Nanobody variants against a Saccharibacteria thioredoxin

The target is thioredoxin from Candidatus Saccharibacteria bacterium: MKLVILYRPLSEHGSKTEEFMREYRRIYPESKIEVIEIDTREGMAMASLYDVVQYPAILALRTDGSVADIWQGDNFPLMQEVLATTRT

The starting nanobody, numbered sequentially rather than by an antibody scheme, is: EVQLLESGGGLVQPGGSLRLSCAASGRTLSDYSVGWFRQAPGKGREFVATITSGTGRPYYGDSVKGRFTISRDNSKNTAYLQMNSLRAEDTAVYYCAATLLIIFSSSSTKLYDYWGQGTQVTVSS

Computed backbone of the complex, before any changes:
Amino acid sequence: MKLVILYRPLSEHGSKTEEFMREYRRIYPESKIEVIEIDTREGMAMASLYDVVQYPAILALRTDGSVADIWQGDNFPLMQEVLATTRT
Amino acid sequence: EVQLLESGGGLVQPGGSLRLSCAASGRTLSDYSVGWFRQAPGKGREFVATITSGTGRPYYGDSVKGRFTISRDNSKNTAYLQMNSLRAEDTAVYYCAATLLIIFSSSSTKLYDYWGQGTQVTVSS
């Protein structure tokens, strides 16, 4: 299981997203977190592939690339919700 | 903890080239995404380039794309920034930085946990 973060660093929610990543890494120091700015070719391709339409977005992906869960928009997940998903 | 030390800066004429090195110690750099940032006098830090961990995919800032190349040599525990076609606007202190995040395309300084002390690049005729 890995996390993929799609966001805009200089946006209204950029700092909150970066704080979330810092907290998650504090709990799981060796976790795989992929970070992509949405306003890039890579970010737009990822958003289209997974039908992400709101930012910031957090994707929990299984090792085969399938989606375990997606959180997007102003509905920012609790750390406990994300951890419950990534443990499985 | 990884420690980073930049080298290779100096004075160069416009149109010239320099290669910066970012030597790592304490930890294997292959586990880290490495970024280069620069800071000109009176300005904030500007994103230059990043390369993802492992064999790494590069990502460049628009102002340097096509002129600068980021690379890594994991056997030497070192990352590099090859700077070609240098301009006066490239004059800055250049910093390397590292994170365990897998950075595909982000320009944010806040994502990097470890920073070198910087190396001065001056482009002047």

All structures and binding outcomes here are computed predictions, and none has been measured.

1. Leu101→Lys with Ser105→Arg, both in the binder's CDR3, gives a large predicted loss against the starting design, which remains the parent. The variant has no reliable binding pose. In the parent, Leu101 rests against the target's Arg25, Ile33 and Val35, while Ser105 hydrogen-bonds to target Thr40 and, backbone to backbone, to Glu37. Lysine would bring a positive charge to a greasy patch beside an arginine, and Arg105 may be too long for its site. Either could be responsible.

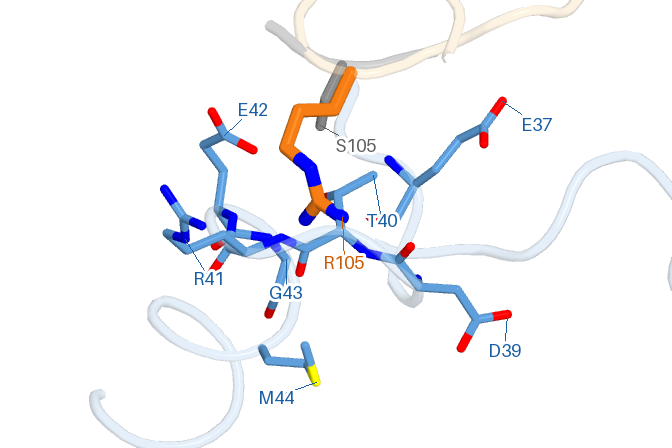
Ser105→Arg, laid onto the parent's pose near target Glu37, Thr40 and Glu42, with the old side chain gray, the new one orange and target residues blue. These views use one predicted model apiece and draw its polar contacts as dashes; some don't hold up in repeat predictions, and the text doesn't count them.

2. Phe104→Arg with Asp113→Gly leaves predicted binding essentially unchanged, and the parent stays. Arg104 keeps the phenylalanine's contacts with target Glu34 and Ile36 and its backbone bond to Val35, and adds salt bridges to Glu34 and Glu42. Gly113 gives up the aspartate's salt bridge to target Arg25. The effects may cancel, or both may be small.

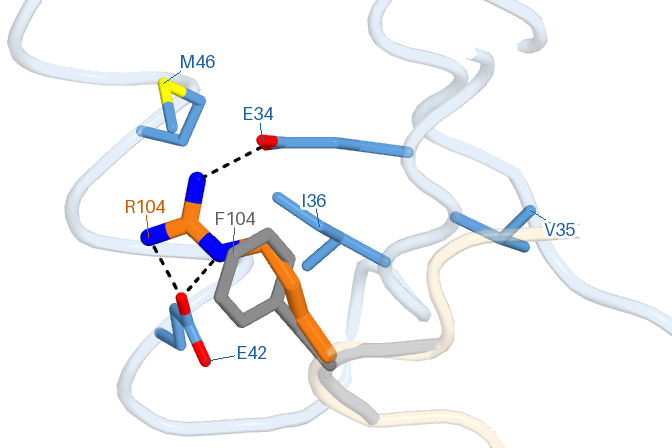
Phe104→Arg beside target Glu34, Ile36 and Glu42.

3. Leu101→Trp with Asp113→Gln produces a large predicted loss, with no dependable pose, and is dropped. Both original side chains touch target Arg25. Tryptophan is hydrophobic but may be too bulky for the leucine's place between that helix residue and the target's strand at Ile33 and Val35. Glutamine also removes the charge that pairs with Arg25, though the previous variant manages without it.

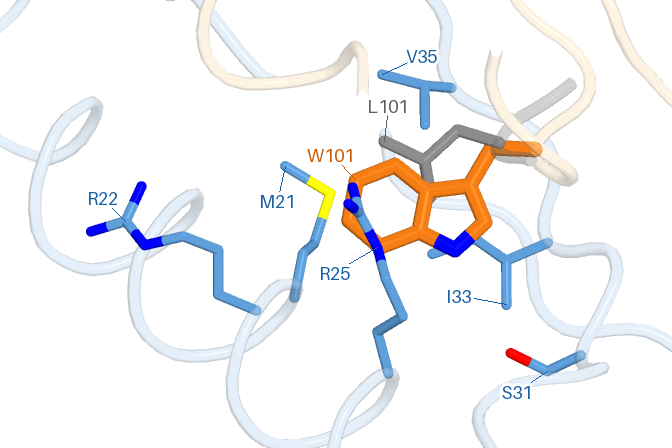
Leu101→Trp among target Met21, Arg25, Ile33 and Val35.

4. Ser105→Ile with Asp113→Val also brings a large predicted loss, leaving the parent in place. No trustworthy complex emerges, so only the old contacts can be read. Neither new side chain can make the polar link of its predecessor, to target Thr40 and Arg25 respectively. Branched isoleucine might also crowd a position where the binder's backbone lies close enough to bond with target Glu37.

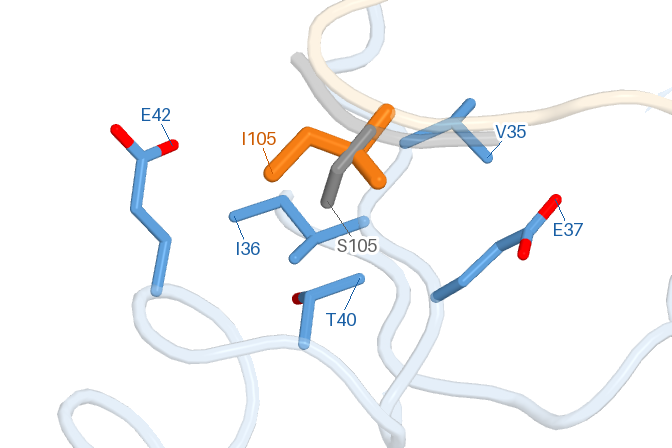
Ser105→Ile near target Ile36, Glu37, Thr40 and Glu42.

5. For Ile103→Thr with Asp113→Tyr, the result is a large predicted loss, and neither mutation is kept. The variant's placement on the target is uncertain. In the parent, Ile103 lies against target Val35, a nonpolar contact that threonine would probably weaken. Tyrosine replaces the charged partner of target Arg25 with a bulky ring. The two effects cannot be separated.

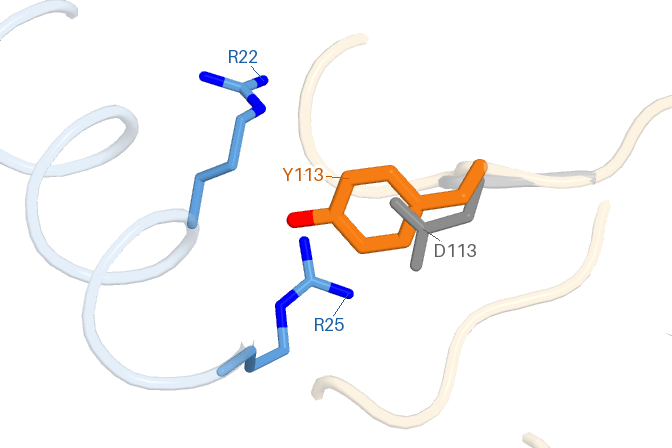
Asp113→Tyr, laid onto the parent's pose, beside target Arg22 and Arg25.

6. Ser106→Leu alone makes no appreciable predicted difference and is not adopted. The serine's contact with target Glu37 gives way to a hydrogen bond from the leucine's backbone. Next door, binder Ser105 still touches Glu37 but loses its backbone bond to it and its hold on Thr40, while Tyr59 in CDR2 gains a hydrogen bond to target Glu42. The loop seems to accommodate leucine by trading contacts.

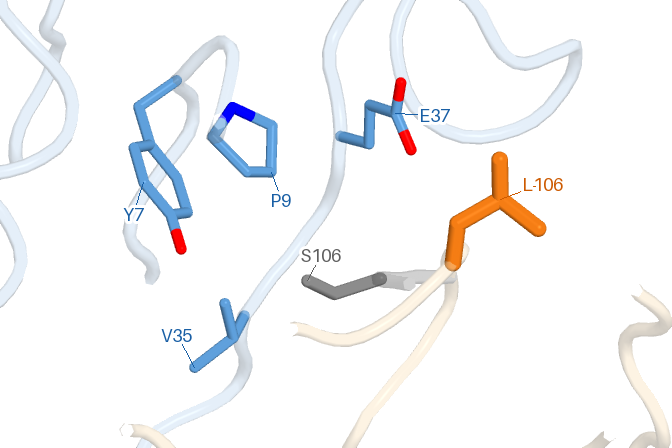
Ser106→Leu near target Tyr7, Pro9 and Glu37.

7. Leu100→Asp with Ser108→Asn yields a predicted gain, and this variant becomes the parent. Leu100 only grazes target Pro29, whereas Asp100 forms a salt bridge with Arg25. Asn108 keeps the serine's contact with target Pro9 and hydrogen bond to Glu18, and its longer amide also bonds to Tyr7. Elsewhere, binder Tyr59 and Phe104 pick up contacts with target Glu42 and Met46, while a few others lapse, including a hydrogen bond from binder Ser107 to Glu37. Both mutations plausibly help by matching nearby polar groups, but their shares are unknown.

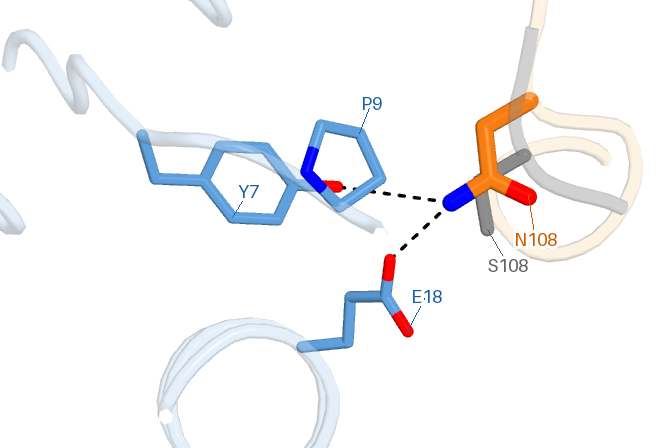
Ser108→Asn with target Tyr7, Pro9 and Glu18.

8. Phe104→Leu with Lys110→Arg adds a further predicted gain, and both are carried forward. Leu104 retains the contacts with target Glu34 and Ile36 and the backbone bond to Val35, but no longer reaches Glu42 or Met46. Lys110 in the parent only brushes target Glu18 and Arg22. Arg110 uses its broad guanidinium group to form a salt bridge with Glu18 and a hydrogen bond to the backbone of Pro9. These links offer the more obvious explanation, although the smaller leucine may also let the loop settle, since binder Ser105 and Ser106 now touch target Glu42 and Glu37.

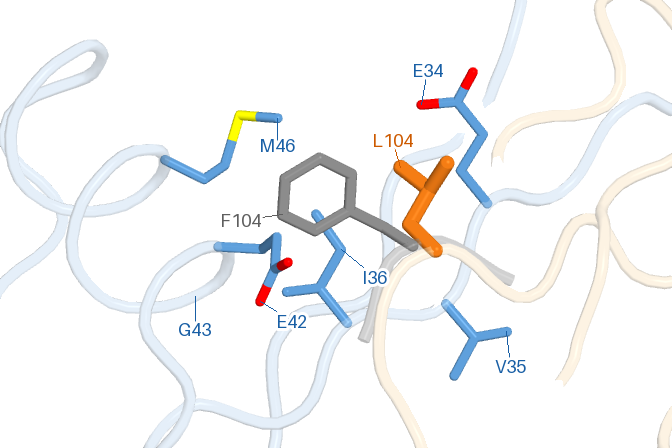
Phe104→Leu beside target Glu34, Ile36, Glu42 and Met46.

9. Tyr59→Lys with Leu101→Ser leads to a large predicted loss and is discarded. No convincing pose is found. Lysine might have suited target Glu42, which the parent's tyrosine leans on, but serine is too small and polar to cover Ile33 and Val35 as Leu101 does. Lysine, tryptophan and serine at binder position 101 all accompany large losses, suggesting a need for a medium-sized nonpolar residue, though each comes with a second mutation.

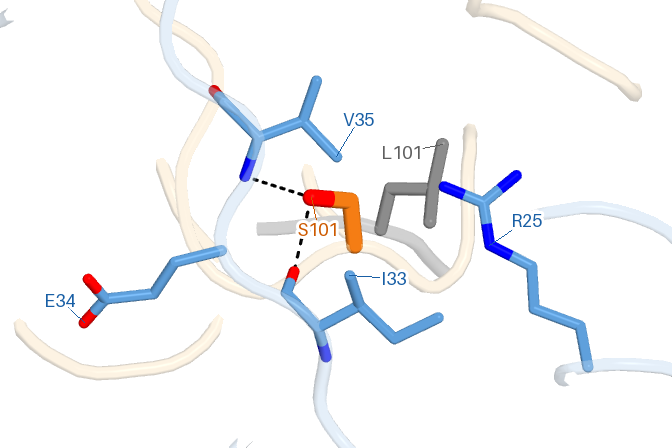
Leu101→Ser near target Arg25, Ile33 and Val35.

10. A variant with Asp100→Leu and Leu104→Trp shows a large predicted loss, so the parent stands. Leu100 forfeits the salt bridge to target Arg25 and only skims Pro29 and Glu30. Trp104 touches target Met46 but loses the leucine's contacts with Glu34 and Ile36 and its backbone bond to Val35. Binder Ser105 loses its backbone bonds to Val35 and Glu37 too. This stretch of CDR3 appears to peel away from the target's strand, and a new salt bridge from binder Arg27 to target Glu30 does not compensate.

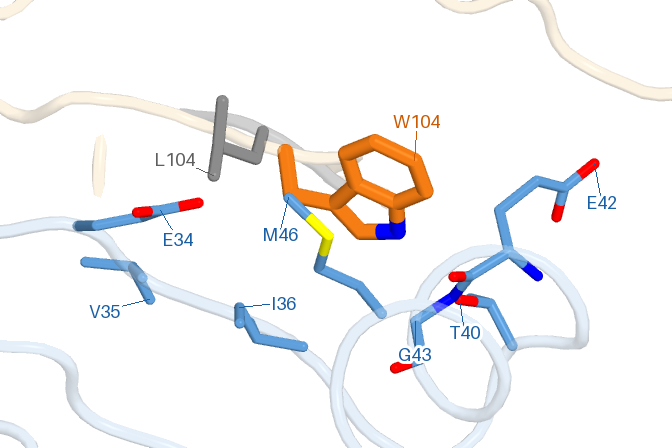
Leu104→Trp near target Glu34, Ile36 and Met46.

11. Ile102→Val with Leu111→Phe gives a large predicted loss and is set aside. Val102 preserves the backbone bonds to target Ile33 and Val35, still touches Glu34 and adds a contact with Lys32. Phe111 presses against target Tyr7, Glu18, Met21 and Val35, which the leucine only brushes. Binder Tyr59 and Asn108 lose touch with target Glu42 and Pro9. The ring may nudge the loop out of position, but the contacts do not readily explain so large a loss.

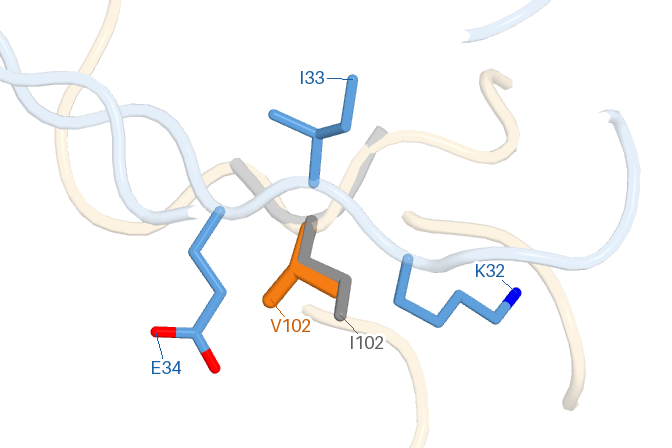
Ile102→Val alongside target Lys32, Ile33 and Glu34.

12. Asp100→Asn with Ser106→Asn results in a predicted loss, and the parent is retained. Asn100 hydrogen-bonds to target Arg25 and the backbone of Pro29, but lacks the charge for a salt bridge. Asn106 loses the serine's hydrogen bond to target Glu37 and makes only glancing contact. Binder Ile103 also leaves Val35, and Ser105 exchanges its backbone pairing with Val35 and Glu37 for other local contacts. Weaker charge attraction and looser strand pairing could both contribute.

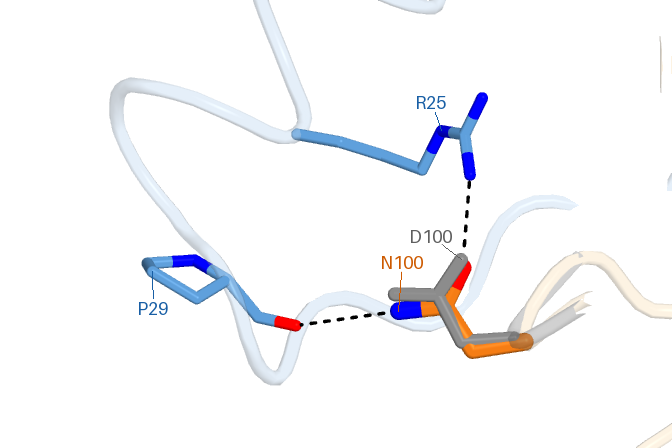
Asp100→Asn with target Arg25 and Pro29.

13. Leu104→Arg on its own is a predicted loss, so leucine stays. Arginine keeps the contacts with target Glu34 and Ile36 and the backbone bond to Val35, and forms salt bridges with Glu34 and Glu42, while binder Tyr59 loses its contact with Glu42. Exposed salt bridges may not repay the cost of ordering a long side chain and stripping away its water. Arginine's neutral showing in variant 2 is against phenylalanine, and alongside another mutation. Here the direct comparison favors leucine.

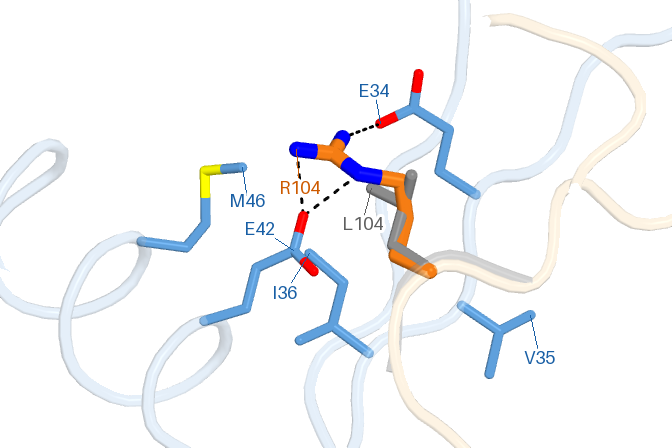
Leu104→Arg beside target Glu34, Ile36 and Glu42.

14. Ser105→Ala alone delivers a predicted gain and makes the new parent. Alanine gives up the serine's hydrogen bond to target Thr40, and the backbone bond to Val35 also goes. It keeps the backbone bond to Glu37, still touches Thr40 and Glu42, and now sits against Ile36. A methyl group probably suits this partly nonpolar niche better than a hydroxyl. The large losses with arginine and isoleucine here, though never isolated, fit a site with little spare room.

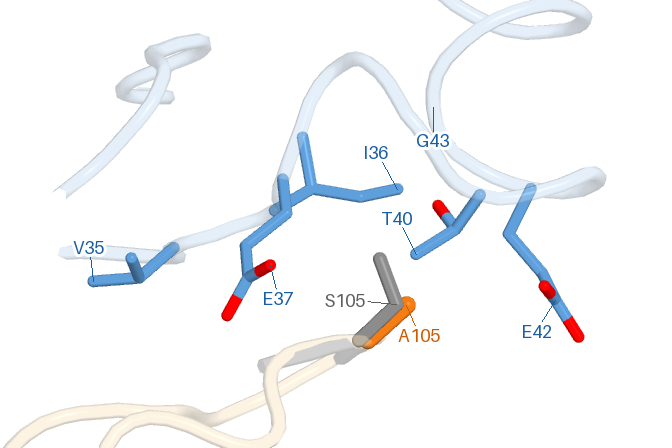
Ser105→Ala among target Ile36, Glu37, Thr40 and Glu42.

15. With Ile102→Val and Arg110→Ile, the outcome is a predicted loss, and neither is carried forward. Val102 reproduces the isoleucine's contacts with target Lys32 and Glu34 and its backbone bonds to Ile33 and Val35. Ile110 cannot form the salt bridge to target Glu18 or the hydrogen bond to Pro9, and hardly reaches the surface. That is the more visible cause, but Val102 appears in the loss of variant 11 as well and may carry a cost of its own.

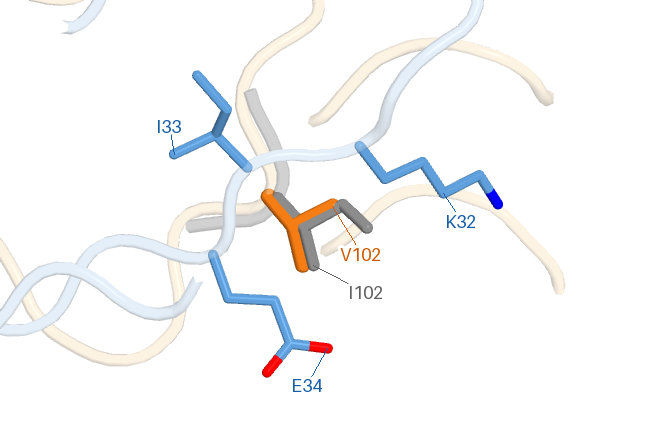
Ile102→Val next to target Lys32, Ile33 and Glu34.

16. Asp100→Ser with Leu104→Trp causes a large predicted loss, and the parent is kept. Ser100 reduces the salt bridge with target Arg25 to a hydrogen bond. Trp104 this time keeps the leucine's contacts and backbone bond and also reaches target Met46. However, binder Ala105 loses contact with Ile36, and Arg110 loses its bond to Pro9. The bulky ring may shift the loop, but both tryptophan variants also lack Asp100, so the cause remains ambiguous.

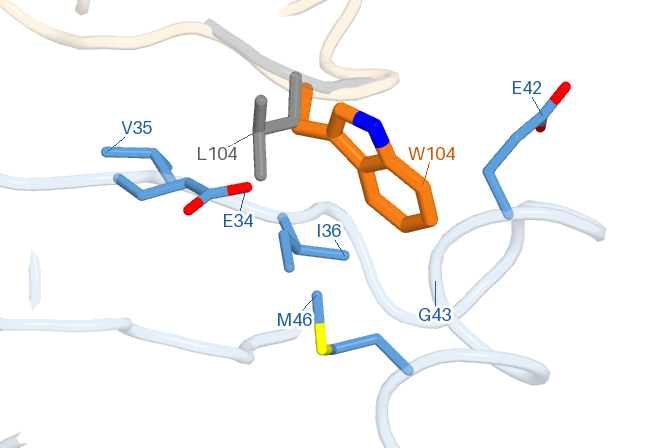
Leu104→Trp with target Glu34, Val35, Ile36 and Met46.

The best design overall is variant 14, which carries Leu100→Asp, Phe104→Leu, Ser105→Ala, Ser108→Asn and Lys110→Arg. It shows a large predicted gain over the starting design, and its interface is modelled with confidence.

Its sequence is: EVQLLESGGGLVQPGGSLRLSCAASGRTLSDYSVGWFRQAPGKGREFVATITSGTGRPYYGDSVKGRFTISRDNSKNTAYLQMNSLRAEDTAVYYCAATDLIILASSNTRLYDYWGQGTQVTVSS

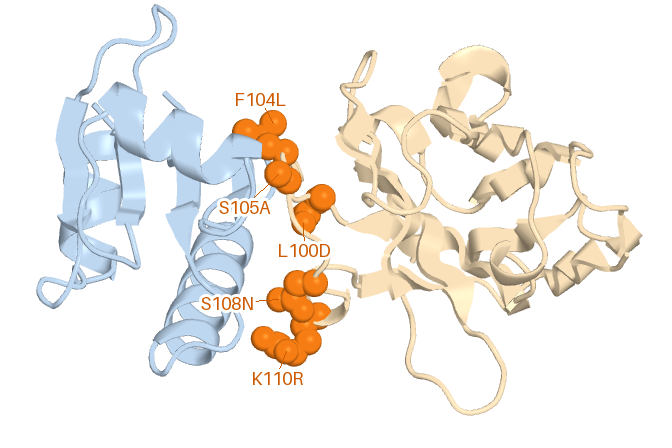
The final complex, with the target pale blue, the binder pale orange and the side chains that differ from the start as orange spheres.

The predictions favor a binder whose CDR3 runs along the target's strand from Lys32 to Glu37, with the backbones of binder residues 102, 104 and 105 bonded to target Ile33, Val35 and Glu37. The preferred side chains here are nonpolar and modest in size: leucine at 101 against target Ile33 and Val35, isoleucines at 102 and 103, leucine at 104 over Ile36, and alanine at 105 beside Ile36 and Thr40. Around this core, the favored residues complement the target's polar groups, with Asp100 and Asp113 facing Arg25, Asn108 bonding to Tyr7 and Glu18, and Arg110 reaching Glu18 and the backbone of Pro9.

The predictions argue against polar or oversized residues at binder position 101, arginine or tryptophan in place of Leu104, large side chains at 105, phenylalanine at 111, and removing the charge at 100 or 110. Only the preferences for Ala105 over serine and Leu104 over arginine rest on single mutations, and the rest are inferred from pairs. Extra salt bridges or hydrogen bonds do not by themselves improve predicted binding, and a compact fit along the target's strand appears to matter more.